# Side-chain swaps in a minibinder against a Strongyloidea ubiquitin-like protease family protein

The target is a ubiquitin-like protease family profile domain-containing protein from Strongyloidea, and the sequence here may be just one domain of it.

Target sequence: MCSTPFHGDKDSKVLSYGDIVLYQSDVNTLLPGVWLNDNIISFACEFLMDNASEEVKRQVAVVGAASCELIRYACDETIIREIFTSLNFFDKEKILFILNDREDPTVVGGFHWSLLVLERKIGRFHYYDSMRPAKTAVAKQLVSIITPFLDTKNVTFTIVDCPQQHNSFDCGMYVIEFVRRALKPTNNDPPPAIIDANYIEMERRYWLDIISSLASGSKHQSLIV

Starting design, an 85-residue minibinder: GMTEEEFERELEALLPEIKTPEKQEKVRRVMAFVDASKGEDQVDPERLIAAGFPVRSPEAIARSHKAYYALAIKAIRLIAAQPDN

One side of the target's site is a helical surface carrying A66, E69, L70, Y73, A74 and I79, with D76 in a connecting loop. Other loops supply V34, W35 and the stretch from P105 to F111. The site also takes in strand residues V21 and Y23 and the acidic D11, D26 and D38. The binder meets it mainly through helix 2, helix 4 and the loops between them.

Every structure and every effect on binding here is computed, not measured.

## Design 1: S57→Y

S57→Y yields a binder predicted to grip the target far less firmly than the starting design. The binder's S57 sits in a loop and only grazes target D11. With tyrosine there, the binder cannot be placed reliably on the target. A large ring may not fit where the small serine does, though there are no new contacts to confirm this. Serine stays.

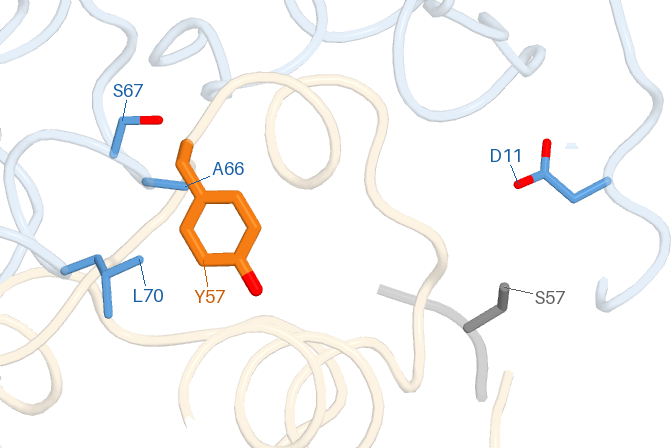
S57→Y laid onto the earlier pose near target D11, A66, S67 and L70, with the old side chain gray, the new one orange and target residues blue. Only one of the repeated predictions is pictured each time, with dashes for its possible hydrogen bonds; some don't hold up in repeat predictions, and the text doesn't count them.

## Design 2: A75→Y

Here A75→Y sharply lowers predicted binding. A75, on binder helix 4, rests its methyl group against target L70 and I79, whereas the tyrosine variant has no dependable bound arrangement. Those neighbors are hydrophobic, but the helices probably sit too close to admit an aromatic ring. The swap is dropped.

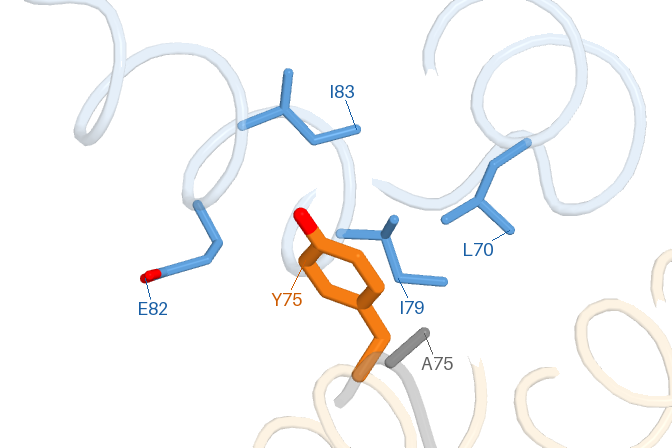
A75→Y with target L70, I79, E82 and I83.

## Design 3: E40→P

With E40→P, the binder is predicted to grip the target better. Its loop residue E40 only brushes target R102, while proline settles against target V108 and F111. Elsewhere, binder A36 loses contact with target P105. A nonpolar ring likely suits this hydrophobic patch better than a carboxylate, and proline may also stiffen the loop. This becomes the best design so far, and P40 is carried forward.

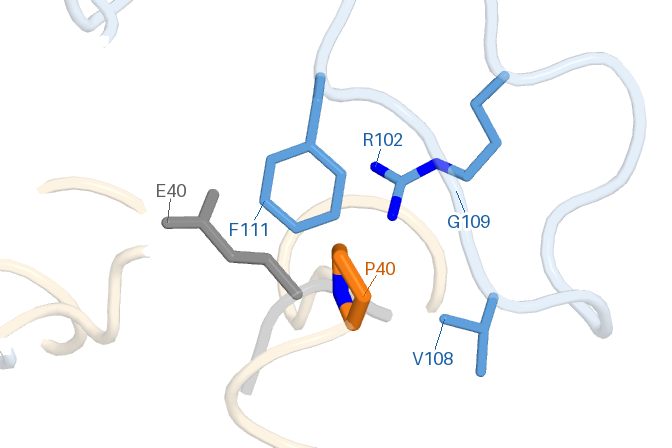
E40→P beside target R102, V108, G109 and F111.

## Design 4: P54→S

Swap in P54→S and the design ends up a weaker binder in the prediction. The binder's loop residue P54 lies against target W35 and F111, while serine just skims target V34. Binder V55, S57 and P58 pick up contacts with target F6, but these apparently do not compensate. Serine may offer too little surface at this spot, so proline stays.

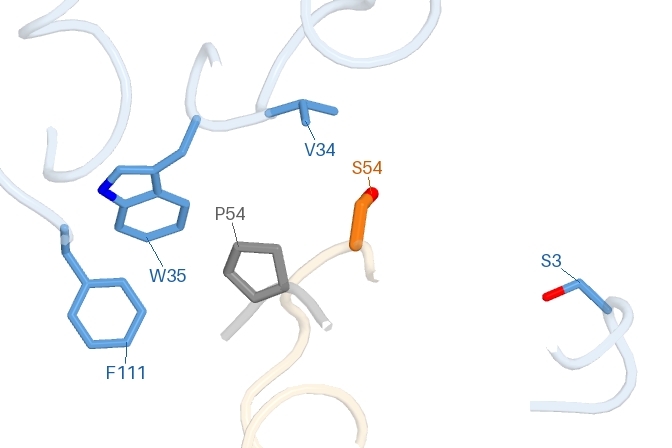
P54→S among target S3, V34, W35 and F111.

## Design 5: A75→D

A75→D gives a binder expected to hold the target far less firmly than the best design so far. Alanine fits against target L70 and I79, but no trustworthy complex emerges with aspartate. Burying a charge among those hydrophobic side chains would cost it its water with no partner in return. Together with the tyrosine result, this suggests that the position needs to be both small and nonpolar. Alanine is kept.

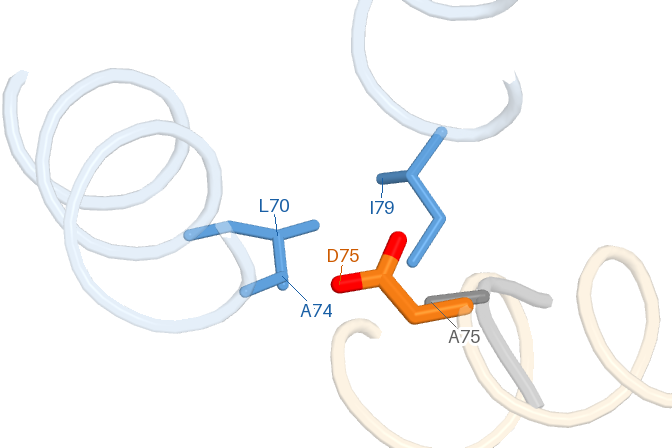
A75→D laid onto the earlier pose, with target L70, A74 and I79.

## Design 6: F33→K

F33→K lowers computed binding by a wide margin. F33, on binder helix 2, spreads its ring across target E69, L70 and Y73. Lysine could in principle pair with the glutamate, yet the variant finds no convincing placement. A flexible, charged chain is probably a poor substitute for a broad hydrophobic face. Phenylalanine remains.

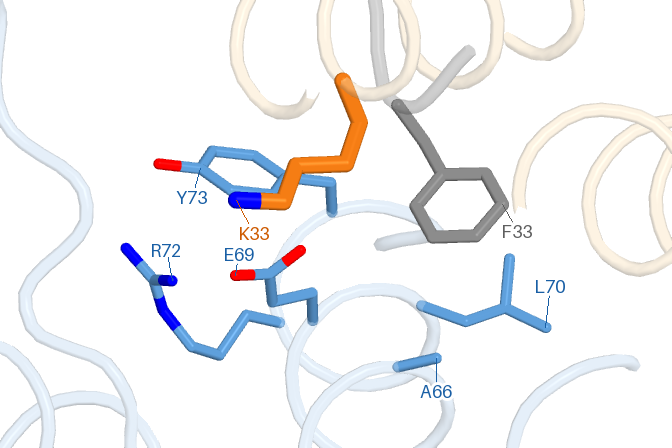
F33→K facing target A66, E69, L70, R72 and Y73.

## Design 7: E59→D + Y68→H

With E59→D + Y68→H, the modelled grip is far worse. Both positions are on binder helix 4. E59 grazes target D9 and D11, while the shorter aspartate grazes target T29. Y68 leans on target A66 and hydrogen-bonds to target E69, and histidine keeps only the A66 contact.

The whole binder also shifts. Its F53 leaves target F111, its P54 leaves target W35, and its R63 loses a salt bridge to target D11. In exchange, binder A32 and A36 meet target P105, and binder V43 meets target F111. Neither swap can be blamed alone, and both are dropped.

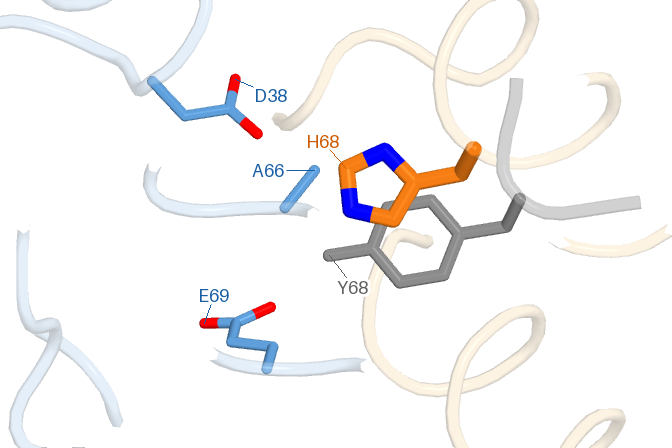
Y68→H near target D38, A66 and E69.

## Design 8: R29→M

After R29→M, the design ends up a much weaker predicted binder. R29, on binder helix 2, rests against target A74 and hydrogen-bonds to its backbone. Methionine contacts target Y73 instead, and its side chain cannot donate that bond. The polar contact may help anchor this part of the helix. Arginine stays.

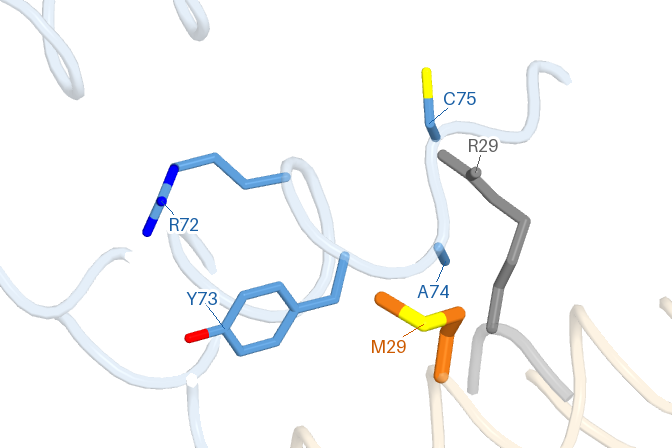
R29→M alongside target R72, Y73, A74 and C75.

## Design 9: R29→F

R29→F produces a binder predicted to grip far less firmly than the best design so far. Arginine's contacts with target A74 give way to a complex too uncertain to interpret. Since both a flexible and an aromatic hydrophobe fare badly, arginine's reach, charge or hydrogen bonding seems to matter more than nonpolar bulk. The swap is set aside.

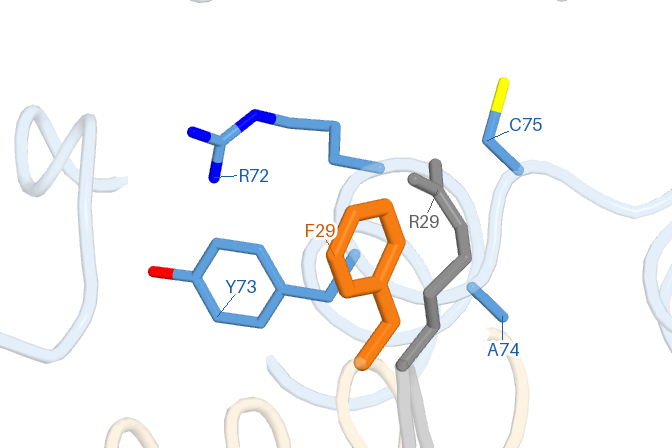
R29→F with target R72, Y73, A74 and C75.

## Design 10: V43→W + R47→E

Here V43→W + R47→E raises predicted binding. In the best design so far, the binder's loop residue V43 has no lasting contact with the target, whereas tryptophan lies along target T106, V107 and V108. Position 47, on binder helix 3, makes no consistent contact as either residue. Binder L48 loses target F111, and binder Y68 loses both target A66 and its hydrogen bond to target E69.

The large indole reaching the target loop is a plausible explanation, but the swaps are not tested separately, and the charge reversal could act indirectly. Both are carried forward with P40.

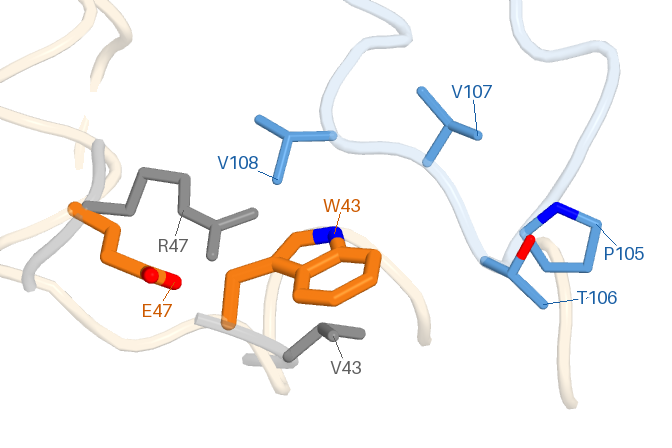
V43→W + R47→E, with target P105, T106, V107 and V108.

## Design 11: R63→E

With R63→E, the binder is expected to grip the target better. R63, on binder helix 4, forms a salt bridge with target D11 and touches target Y23. Glutamate gives up the bridge and lies against target V21 and Y23. Binder F33, P40 and P54 gain contacts with target A66, F111 and T29, respectively, while binder K26 loses some close contact with target D76.

The gain may come from a better overall seating that outweighs the lost salt bridge. E63 joins the best design so far.

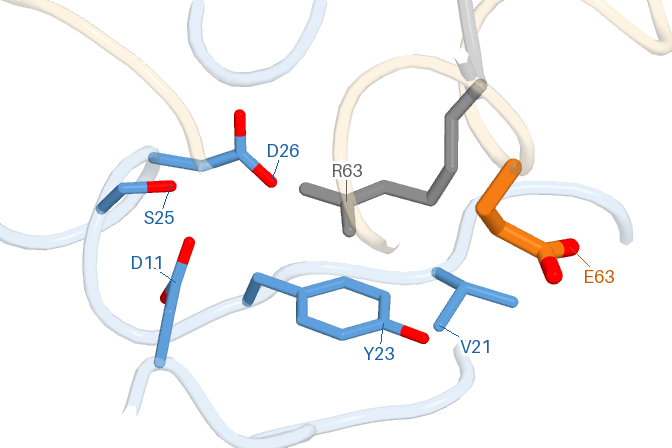
R63→E among target D11, V21, Y23, S25 and D26.

## Design 12: S64→E + Q82→A

Swap in S64→E + Q82→A and the binder comes out weaker in the prediction. S64, on binder helix 4, only brushes target D38, while glutamate puts a negative charge near target D26 and D38. In the binder's last loop, alanine removes the hydrogen bond from Q82 to target D76.

Binder R56 also loses its salt bridge to target D38, and binder P40 and P54 lose target F111 and V34, although binder R29 regains target A74. Charge repulsion and the missing hydrogen bond could each contribute. Neither swap is kept.

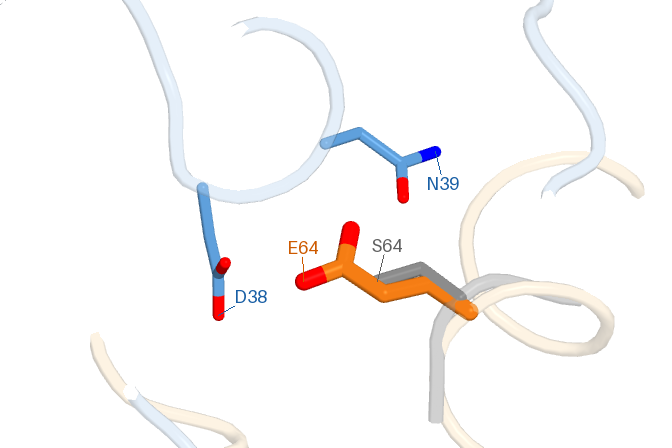
S64→E next to target D38 and N39.

## Design 13: F33→L

F33→L yields a binder computed to hold less firmly than the best design so far. Leucine keeps phenylalanine's contacts with target A66, E69 and L70 but no longer reaches target Y73. Elsewhere, binder R29 bonds to the backbone of target A74, binder V30 meets target L70, and binder W43 trades target V107 for F111, which binder P40 leaves.

Compared with lysine, leucine seems to preserve the hydrophobic character this position needs, but without the ring's full span. Phenylalanine stays.

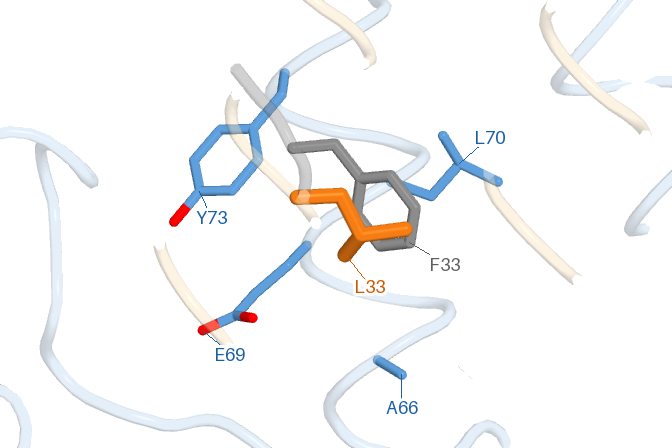
F33→L facing target A66, E69, L70 and Y73.

## Design 14: K26→N

Here K26→N lowers modelled binding. K26, on binder helix 2, forms a salt bridge with target D76, which the shorter, neutral asparagine hardly reaches. Unlike the bridge given up at binder position 63, this charge pair appears worth keeping. Lysine remains.

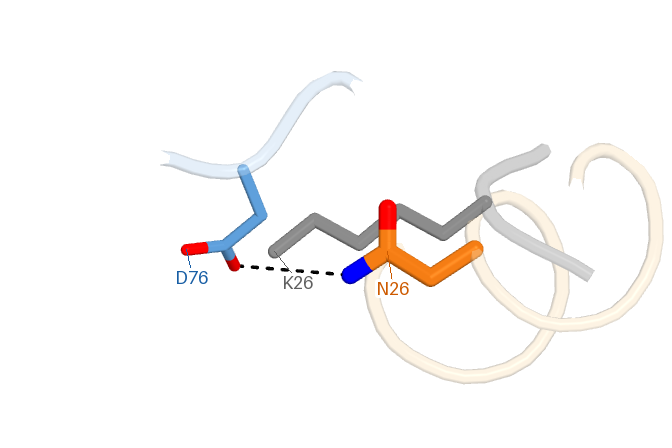
K26→N opposite target D76.

## Design 15: P54→Q

With P54→Q, the predicted grip is about the same. The binder's P54 now rests on target T29 and V34, while glutamine extends over target S25, N28 and T29. Binder W43 exchanges target V107 for G109 and F111, binder P40 loses target F111, and binder R56 loses its bridge to target D38.

Glutamine may supply enough contact surface where serine did not, although serine was tried in an earlier design. With no clear gain, proline stays.

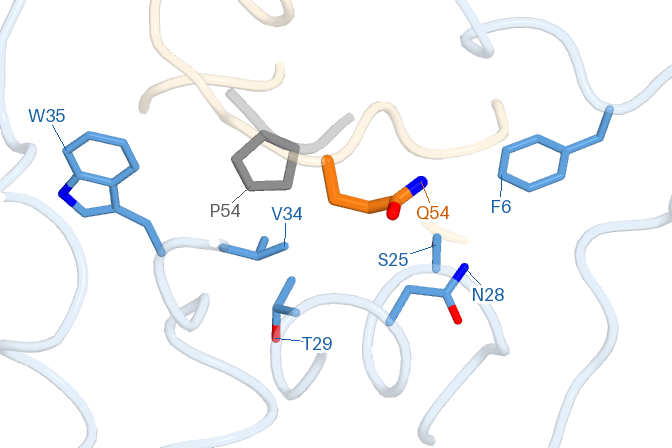
P54→Q among target F6, S25, N28, T29, V34 and W35.

## The final design and what the target wants

The best design overall is design 11, carrying E40→P + V43→W + R47→E + R63→E. It is predicted to bind far better than the start, and its interface is modelled with confidence.

Final sequence: GMTEEEFERELEALLPEIKTPEKQEKVRRVMAFVDASKGPDQWDPEELIAAGFPVRSPEAIAESHKAYYALAIKAIRLIAAQPDN

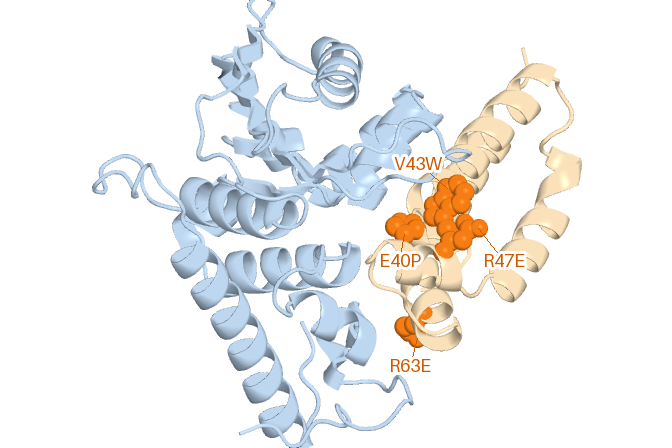
The whole final complex, with the target pale blue, the binder pale orange and side chains that differ from the start as orange spheres.

The predictions favor a closely fitted hydrophobic center. On the binder, this means an aromatic F33 across target A66, E69, L70 and Y73, and a small, nonpolar A75 against target L70 and I79. Binder L71, L78 and I79 extend this surface, though they are never varied. In the binder's loops, the favored design puts P40 on target F111 and W43 on target V107 and V108, with tryptophan tested only alongside E47. Binder position 54 accepts proline or glutamine.

Among the binder's polar positions, the predictions favor K26 opposite target D76 and glutamate over arginine at 63, beside target V21 and Y23. They also favor arginine at 29, even though its contact with target A74 does not persist in the final complex.

They argue against bulk or negative charge at binder position 75, lysine or leucine at 33, hydrophobic replacements at 29, asparagine at 26, tyrosine at 57 and serine at 54. E59→D + Y68→H and S64→E + Q82→A are disfavored as pairs, and the latter suggests caution about placing an acid beside target D26 and D38.